# A minibinder against the helical face of profilin

Profilin is a small protein that binds actin monomers and helps regulate filament growth. The site in question lies across its N-terminal and C-terminal helices and the adjoining loops. One helix is rich in serine, while the other presents a mix of polar and hydrophobic side chains.

Target sequence: MSWQAYVDSSLVGSGHLDKAAIISAAGDSAWATTAGFTLKPEEMKHIADILDNASGAVDKAYAEGVYVGGVRYVLTKVEGRSLYARQGRNGLCVAKTKQAILVGHHGETHQAGNATQTVEALADYLIGVGY

Starting binder, 67 residues: SYEAELGRLTKQVVDAIMERDAEGLRRTLAEARDYGRRIERDGASDVVPAFEFLRHYAEKALRRLEQ

Predicted starting complex, target first:
Amino acid sequence: MSWQAYVDSSLVGSGHLDKAAIISAAGDSAWATTAGFTLKPEEMKHIADILDNASGAVDKAYAEGVYVGGVRYVLTKVEGRSLYARQGRNGLCVAKTKQAILVGHHGETHQAGNATQTVEALADYLIGVGY
Amino acid sequence: SYEAELGRLTKQVVDAIMERDAEGLRRTLAEARDYGRRIERDGASDVVPAFEFLRHYAEKALRRLEQ
Repeated sequence: MSWQAYVDSSLVGSGHLDKAAIISAAGDSAWATTAGFTLKPEEMKHIADILDNASGAVDKAYAEGVYVGGVRYVLTKVEGRSLYARQGRNGLCVAKTKQAILVGHHGETHQAGNATQTVEALADYLIGVGY
Repeated sequence: SYEAELGRLTKQVVDAIMERDAEGLRRTLAEARDYGRRIERDGASDVVPAFEFLRHYAEKALRRLEQ
């Protein structure tokens, strides 16, 4: 299975993200990730809980932040199947499909809108082909 | 590598969409056809799903720009 090709080529290779991961929709396993961009189990679960609108998860995220790779990001918006967060000029674009959650990170030289479009386009495609 | 080439083609597609560059999309789709033949010939199965996404995304975007 080539989940890693989606991370490396479709997400990072777009030029609008510098790191990415694909995790299970339940937030309990990582299927592919950029080297050095390892999400901790509790971080993956928290992301999944936010996107499932689990009791208290969104409130906790706004109050305490969203952690990825041990780094705290300020949640800026939860919208439908997606969430967005930032740490300075760095940002996260996270989108859920049927079976997966795409986690995209962009750096200070990237534009958040382009990073968002990249992540959301892949999420839409995966849903359309049954993931 | 086939992975690096796929990344370059992906960037071309994303950039052309943002610039509303229909000719750029057509050119990239021609490059993608050649890429597709080569990955099939060489059995580079690891990149096939992401290649299928690339083609879908570029074709969809081109249709929008021309209509």

The structures and binding effects described here are all computed predictions, and none should be taken as an experimental result.

The binder meets profilin with its first and third helices. Helix 1 runs past target Ser9, Ser10, Ser14 and His16 to Asn114. Helix 3 reaches from target Ser2, Ala5 and Tyr6 across to Gln117, Ala121, Leu122 and Tyr125. Each round makes its replacements in the baseline, meaning the best design so far, and is judged against it.

## The end of helix 1 and the middle of helix 3

Round 1 makes Met18→Gln at the end of binder helix 1, where the methionine rests against target Asn114. The binder with this replacement is predicted to bind about as avidly as the baseline. Gln18 only grazes target His16 and Asn114, which suggests that the methionine's packing contributes little here. The starting design remains the baseline.

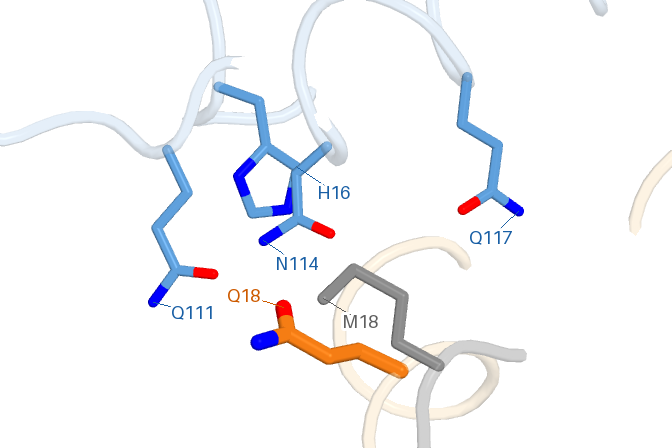
Met18→Gln near target His16, Asn114 and Gln117, with the old side chain in gray, the new one in orange and target residues in blue. The close-ups each come from a single predicted structure, whose polar contacts are dashed; the description keeps to bonds found in a majority of the models.

Round 2 turns to helix 3 with Phe53→Lys. The phenyl ring sits between the two target helices, against Ser10, Ala121, Leu122 and Tyr125. For binding, the computed result is a large loss, and the variant has no reliable placement on profilin. A likely reason is that lysine removes the ring and brings a charge into a mostly nonpolar hollow.

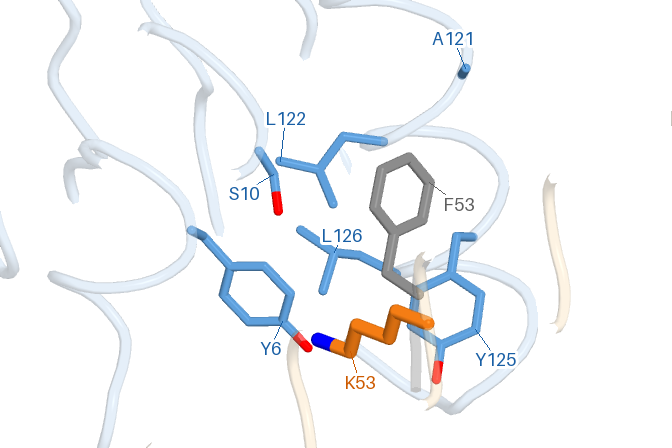
Phe53→Lys, laid onto the baseline's pose, among target Tyr6, Ser10, Ala121, Leu122 and Tyr125.

## Along profilin's N-terminal helix

Round 3 combines Thr10→Phe and Arg27→Glu. Binder Thr10 lies against target Ser10 and Ser14, while Arg27, on helix 2, has no lasting contact with profilin. This variant is expected to lose affinity. Phe10 touches the same serines, Glu27 stays clear of the target, and binder Met18 picks up target His16. These contacts do not explain the loss, and either replacement could be responsible.

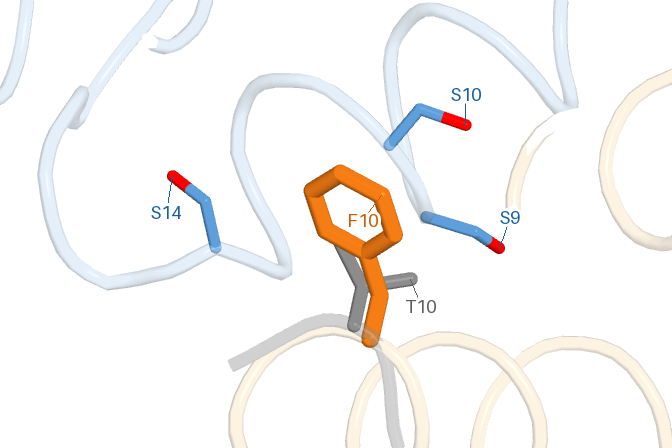
Thr10→Phe beside target Ser9, Ser10 and Ser14.

Round 4 makes Ala50→Arg on helix 3, where the alanine's methyl group tucks against target Ala5 and Tyr6. By prediction, the variant binds far worse, and no trustworthy bound arrangement emerges. The helices probably approach too closely here to admit a long, charged side chain.

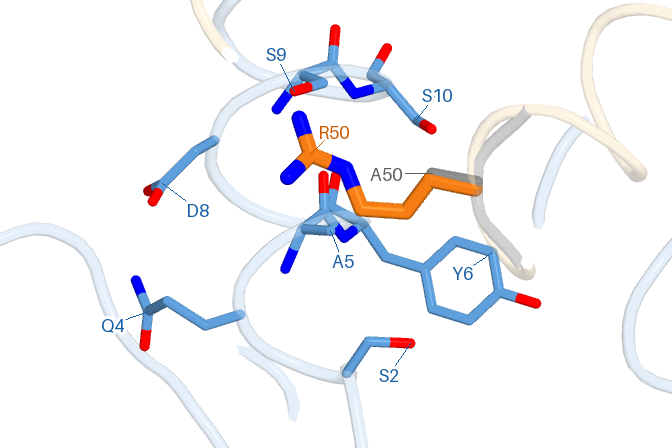
Ala50→Arg, superimposed on the baseline's pose, near target Ser2, Ala5, Tyr6 and Ser9.

## The hollow between the target helices

Round 5 tries Phe53→Ile, exchanging the ring that contacts target Ser10, Ala121, Leu122 and Tyr125 for a branched aliphatic group. The modelled binder should bind far less avidly than the baseline, and its position on the target is uncertain. Since isoleucine is thoroughly nonpolar, hydrophobicity alone seems insufficient here.

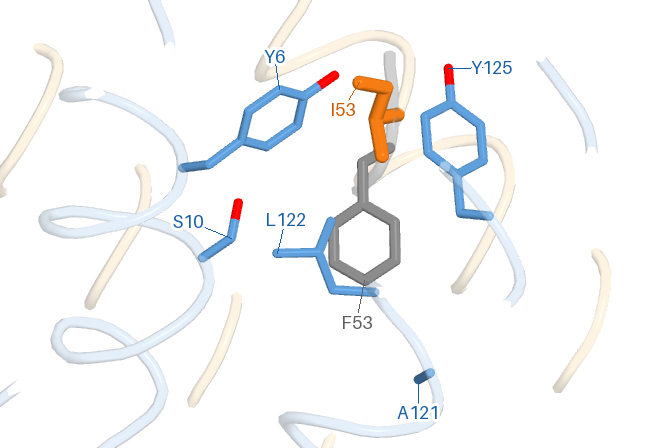
Phe53→Ile, laid onto the baseline's pose, with target Ser10, Ala121, Leu122 and Tyr125.

Round 6 puts Phe53→Val into the same surroundings. The predicted result is a large loss of binding, again without a well-defined complex. Valine and isoleucine both branch close to the backbone, and they presumably lack the reach and flat face that let phenylalanine span the target helices.

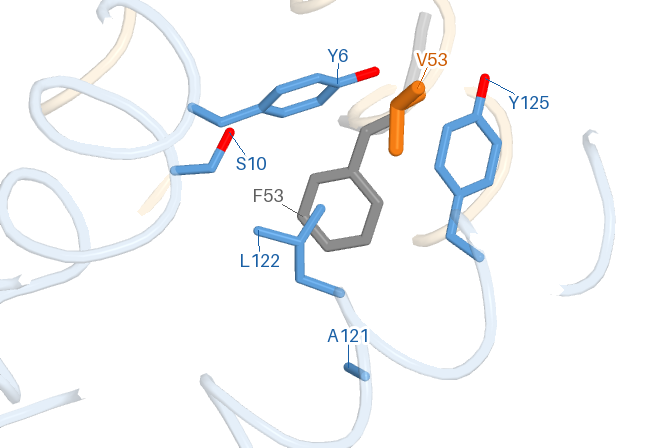
Phe53→Val, overlaid on the baseline's pose, with target Ser10, Ala121, Leu122 and Tyr125.

## Around target Tyr6 and Ser9

Round 7 pairs Gly7→Thr with Ala50→Val. Binder Gly7 just brushes target Ser9 and Gly13, and Ala50 sits against target Ala5 and Tyr6. The variant is predicted to lose a great deal of affinity.

Thr7 forms a hydrogen bond to target Ser9, Val50 keeps the alanine's partners, and binder Asp46 gains a backbone-to-backbone hydrogen bond with target Ser2. However, binder Leu6 comes away from Ser9, binder Pro49 leaves Tyr6, and binder Glu3 ends up near the like charge of target Asp8. Added bulk at one or both positions may shift the binder enough to outweigh the new hydrogen bonds.

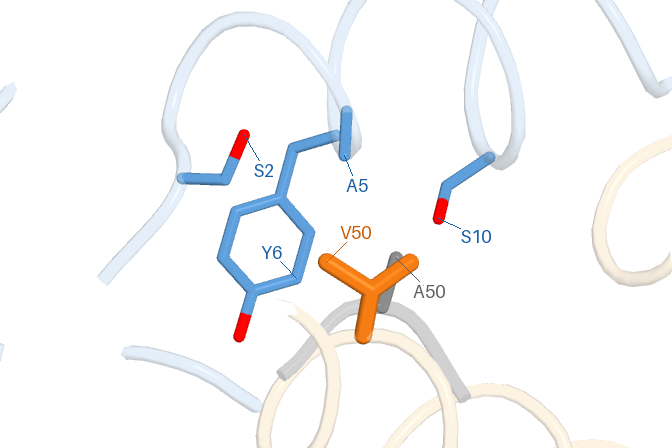
Ala50→Val beside target Ser2, Ala5, Tyr6 and Ser10.

Round 8 makes Leu6→Tyr and Pro49→Val. The leucine leans on target Ser9, and the proline on target Ser2 and Tyr6. In the prediction this variant binds far worse, with no dependable pose. Tyrosine may crowd the serine, or valine may fit profilin's N-terminus less well than the compact proline ring, but the effects cannot be separated.

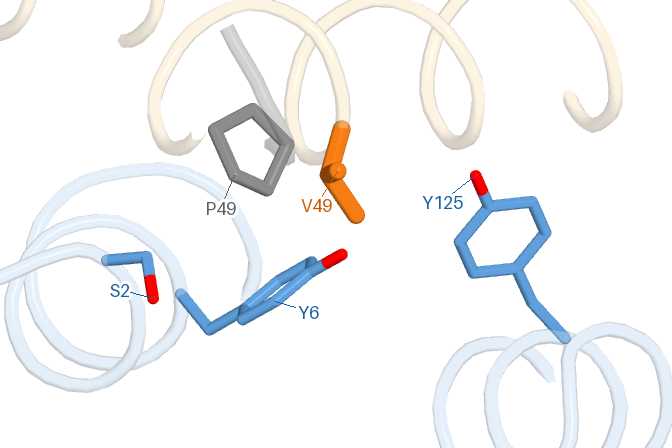
Pro49→Val near target Ser2, Tyr6 and Tyr125.

Round 9 tests Thr10→Trp alone, where the threonine meets target Ser10 and Ser14. This binder is expected to bind far less avidly than the baseline, which is still the starting design. It cannot be placed with confidence. Small target side chains leave a shallow surface here, and there is probably nowhere to put a broad, rigid indole.

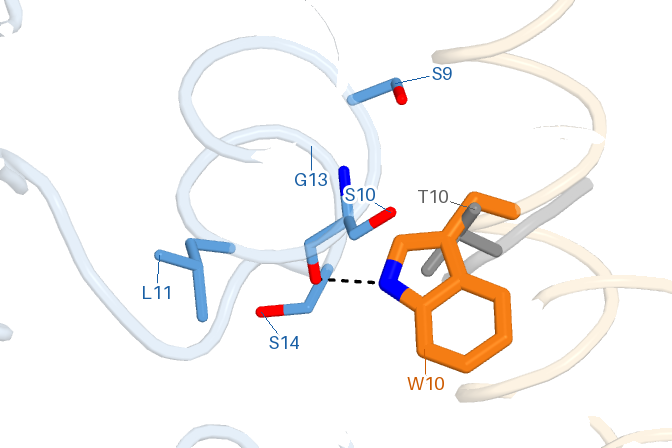
Thr10→Trp near target Ser9, Ser10, Gly13 and Ser14.

Round 10 makes Glu3→Pro at the start of helix 1, where the glutamate makes only glancing contact with target Ser9. The computed result is a large gain in binding, and the variant becomes the baseline.

The backbone of Pro3 now hydrogen-bonds to target Ser9, and binder Thr10 adds a hydrogen bond to that serine's backbone. Proline has no amide hydrogen to donate, so its carbonyl must be the acceptor. Proline is generally comfortable in the first turn of a helix. The replacement also removes a negative charge from the vicinity of target Asp8, which may let this end of the binder settle closer.

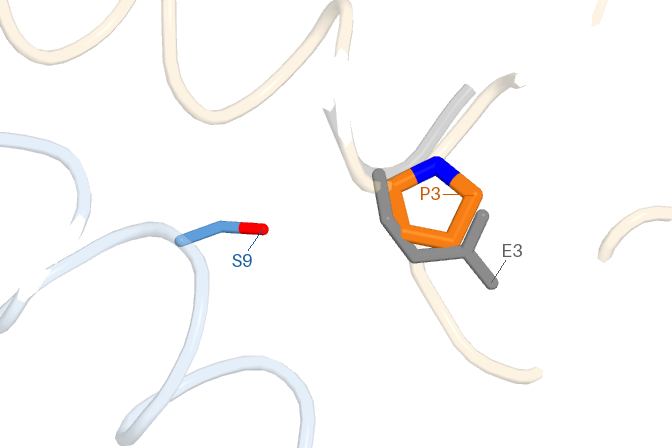
Glu3→Pro beside target Ser9.

Round 11 combines Leu6→Ala and Gly24→Ala. Binder Leu6 lies against target Ser9, while Gly24, in helix 2, makes no consistent target contact. The variant is predicted to gain affinity, and both replacements are carried forward.

Ala6 only skims Ser9. Binder Thr10 gives up its hydrogen bond and packing with that serine, and binder Ala50 loses target Tyr6. Farther along helix 1, Asp15 gains a hydrogen bond to target His16 and Met18 reaches target Gln117. The smaller residue at position 6 may let the helix reseat itself, while alanine in place of glycine may steady helix 2. Either or both could account for the gain.

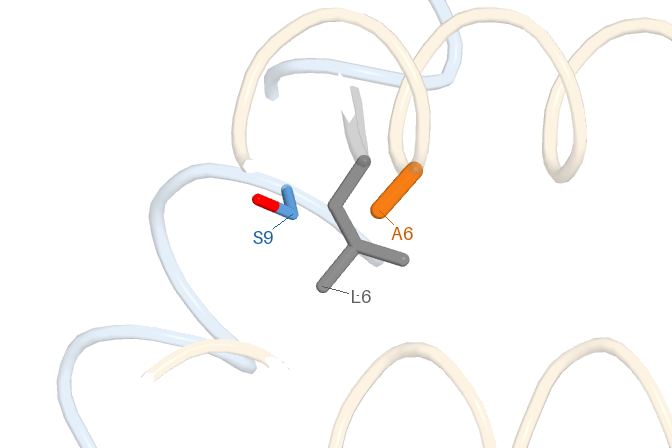
Leu6→Ala beside target Ser9.

## Helix 1, from target Gln117 back to Ser9

Round 12 makes Ile17→Val, trimming a binder side chain that lightly touches target Gln117. As modelled, the variant binds better, and it becomes the baseline. Val17 touches Gln117 just as lightly, but binder Val14, a turn away, now packs against target Gln117 and Thr118, while binder Met18 leaves target Asn114. The benefit seems indirect, with the shorter side chain perhaps letting its neighbor approach profilin's C-terminal helix.

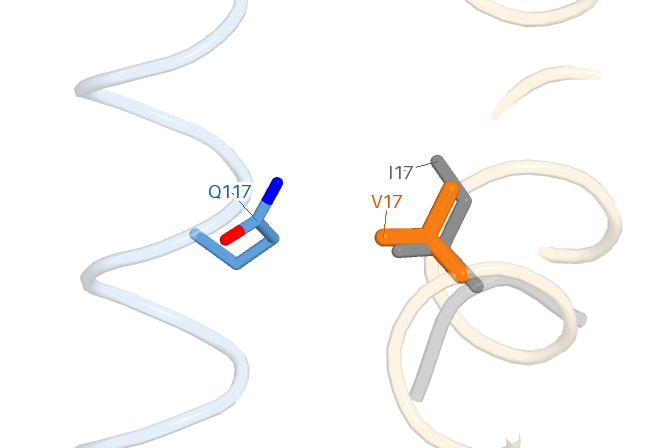
Ile17→Val beside target Gln117.

Round 13 pairs Pro3→Ala with Thr10→Met. Binder Pro3 makes the backbone hydrogen bond to target Ser9, and Thr10 now rests on target Ser10. The resulting binder is predicted to bind about as avidly as the baseline, so neither replacement is kept.

Ala3 preserves the hydrogen bond. Met10 covers target Ser10 and Ser14, but binder Val14 loses its packing against Gln117 and Thr118, so gains and losses may cancel. Methionine's flexibility may be why it is accommodated where tryptophan, in an earlier baseline, is not.

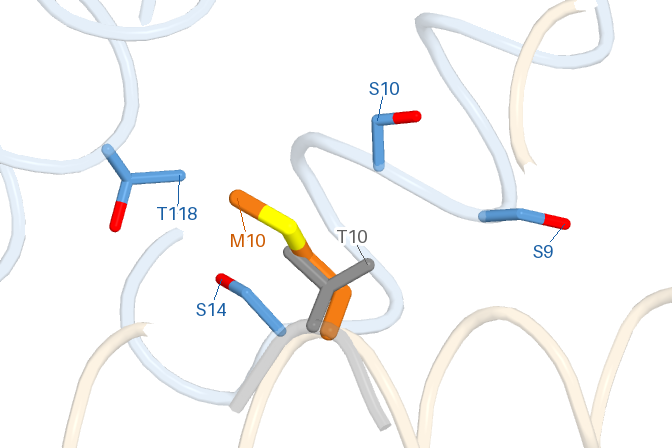
Thr10→Met with target Ser9, Ser10, Ser14 and Thr118.

Round 14 makes Val14→Thr, where the valine sits among target His16, Gln117 and Thr118. For binding, the prediction is rough parity, and the baseline stands. Thr14 keeps His16 and Gln117 but loses Thr118, while binder Val17 closes in on Gln117. Threonine has nearly the shape of valine, and this fairly polar patch apparently accepts a hydroxyl in place of a methyl.

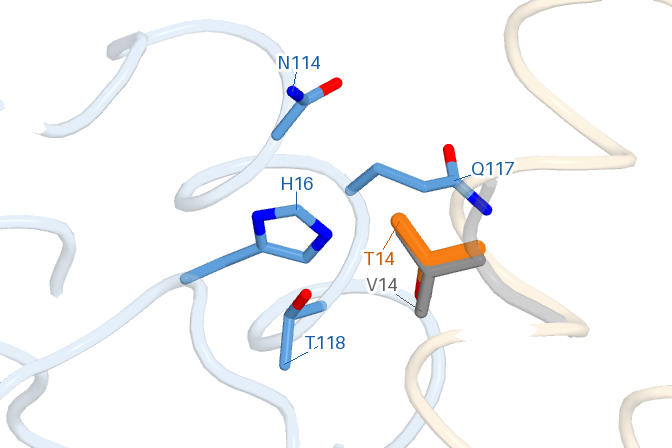
Val14→Thr among target His16, Asn114, Gln117 and Thr118.

Round 15 makes Ala6→His, where the alanine scarcely reaches target Ser9. The variant is expected to lose affinity by a wide margin. His6 presses against Ser9 and binder Thr10 gains target Ser14, but the hydrogen bond from binder Pro3 to Ser9 disappears, as does the contact of binder Val14 with target Thr118. The ring may prop helix 1 out of position. A preference for a small residue here would also fit the tyrosine and alanine variants, although each of those includes another replacement.

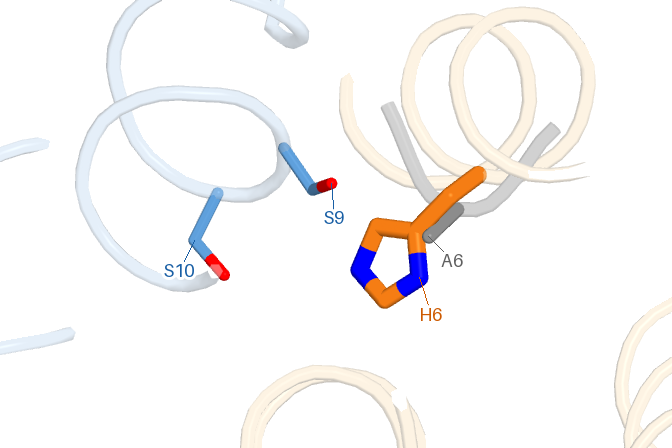
Ala6→His beside target Ser9 and Ser10.

Round 16 tries Pro3→Ser at the residue whose backbone bonds to target Ser9. The variant is computed to bind about equally well, and proline stays in the baseline. Ser3 retains the backbone hydrogen bond and adds one from its side chain to Ser9, with no evident benefit. Since proline, alanine and serine all support the backbone bond, the gain in round 10 probably owes more to removing glutamate than to anything unique about proline.

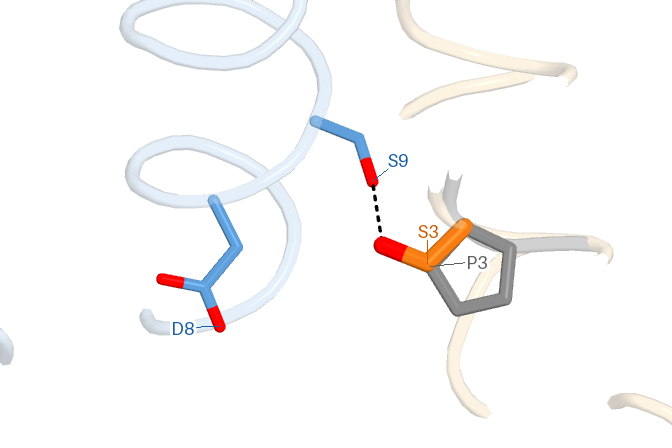
Pro3→Ser beside target Asp8 and Ser9.

## Helix 3 against profilin's C-terminal helix

Round 17 combines Pro3→Ser with Phe53→Tyr. The proline bonds through its backbone to target Ser9, and the phenylalanine fills the space among target Ser10, Ala121, Leu122 and Tyr125. This binder is predicted to bind less avidly than the baseline.

Ser3 keeps the backbone bond. Tyr53 keeps the ring's packing partners and adds a hydrogen bond to the backbone of target Leu122, yet binder Val14 loses target Gln117 and Thr118. Because Pro3→Ser alone is about neutral, tyrosine is the likelier cause. Its hydroxyl may be costly to bury, or may need enough room to nudge the binder aside.

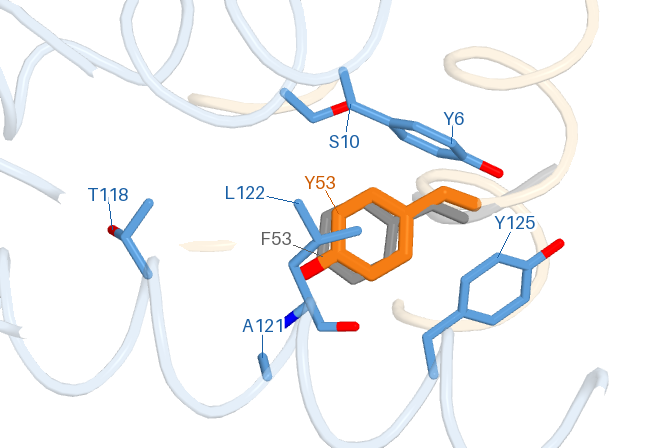
Phe53→Tyr among target Ser10, Thr118, Ala121, Leu122 and Tyr125.

Round 18 makes Phe53→Asp and Tyr57→Trp. Binder Phe53 occupies that same hollow, while Tyr57 hydrogen-bonds to target Gln117 and lies on Ala121. The predicted result is a large loss of binding, with no credible bound geometry. Given the other variants at position 53, a short, charged aspartate could well be enough to explain it, so little can be concluded about tryptophan at 57.

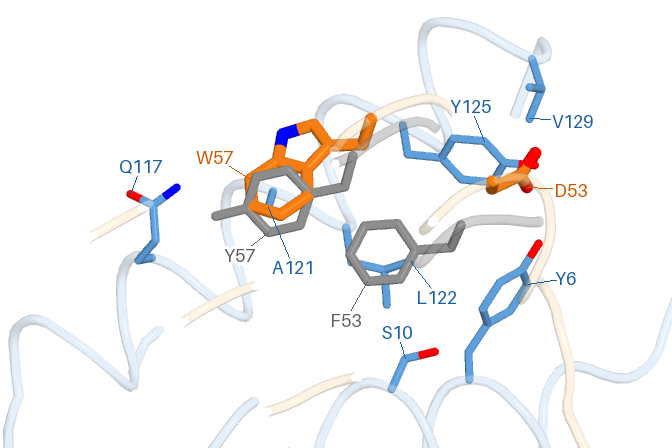
Phe53→Asp and Tyr57→Trp, laid onto the baseline's pose, with target Gln117, Ala121, Leu122 and Tyr125.

Round 19 makes His56→Arg, where the histidine lies against target Tyr125. The variant is expected to keep roughly the affinity of the baseline, which stays unchanged. Arg56 packs against the same tyrosine. Both side chains end in a flat group suited to an aromatic surface, which may explain the even exchange.

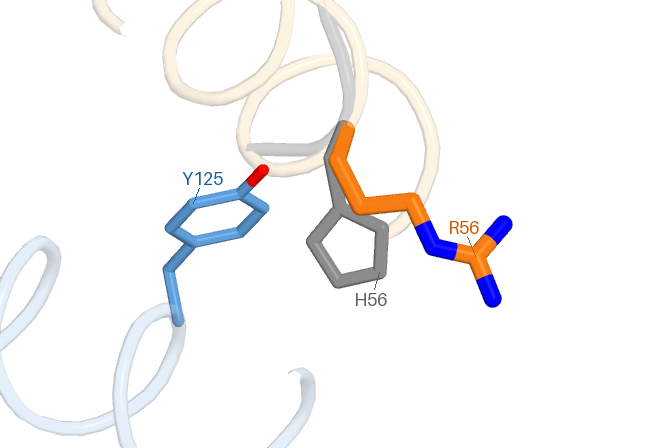
His56→Arg beside target Tyr125.

## The interface as a whole

The best design overall is the one from round 12, carrying Glu3→Pro, Leu6→Ala, Ile17→Val and Gly24→Ala. It is predicted to bind far better than the starting design, and its interface is modelled with confidence.

Final binder sequence: SYPAEAGRLTKQVVDAVMERDAEALRRTLAEARDYGRRIERDGASDVVPAFEFLRHYAEKALRRLEQ

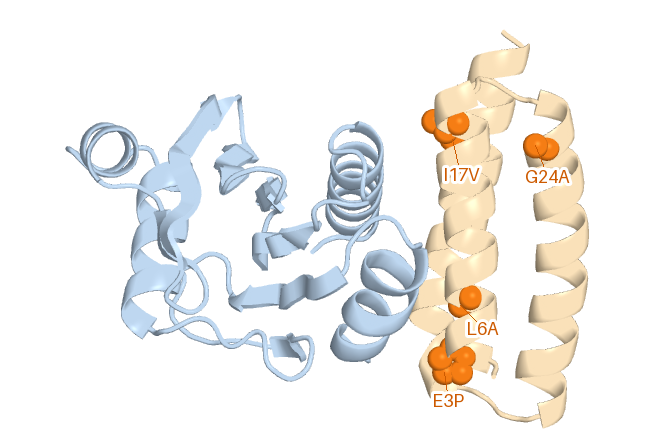
The final complex, with profilin in pale blue, the binder in pale orange and the side chains that differ from the start as orange spheres.

On binder helix 3, the predictions most clearly favor phenylalanine at position 53, set among target Ser10, Ala121, Leu122 and Tyr125. Beside it, Tyr57 bonds to target Gln117 and covers Ala121, and Pro49 rests on target Tyr6, though neither is tested alone. Position 56 takes either histidine or arginine against target Tyr125, and position 50 appears best left as alanine.

On helix 1, they favor compact side chains that let the helix lie close. That means proline or a small neutral residue at position 3, with its backbone bonded to target Ser9, then alanine at 6 and valine at 17. Threonine suits position 10, where methionine also seems tolerated, and valine or threonine serves at 14. Binder Lys11, Asp15 and Met18 complete this face, meeting target Ser14, His16 and Gln117 respectively.

The predictions argue against charged or branched aliphatic residues at position 53, and probably against tyrosine there too. They also disfavor glutamate at 3, bulky rings at 6 and 10, and arginine at 50. Across this site they tend to favor a close fit of both helices over any extra hydrogen bond or contact that disturbs the packing elsewhere.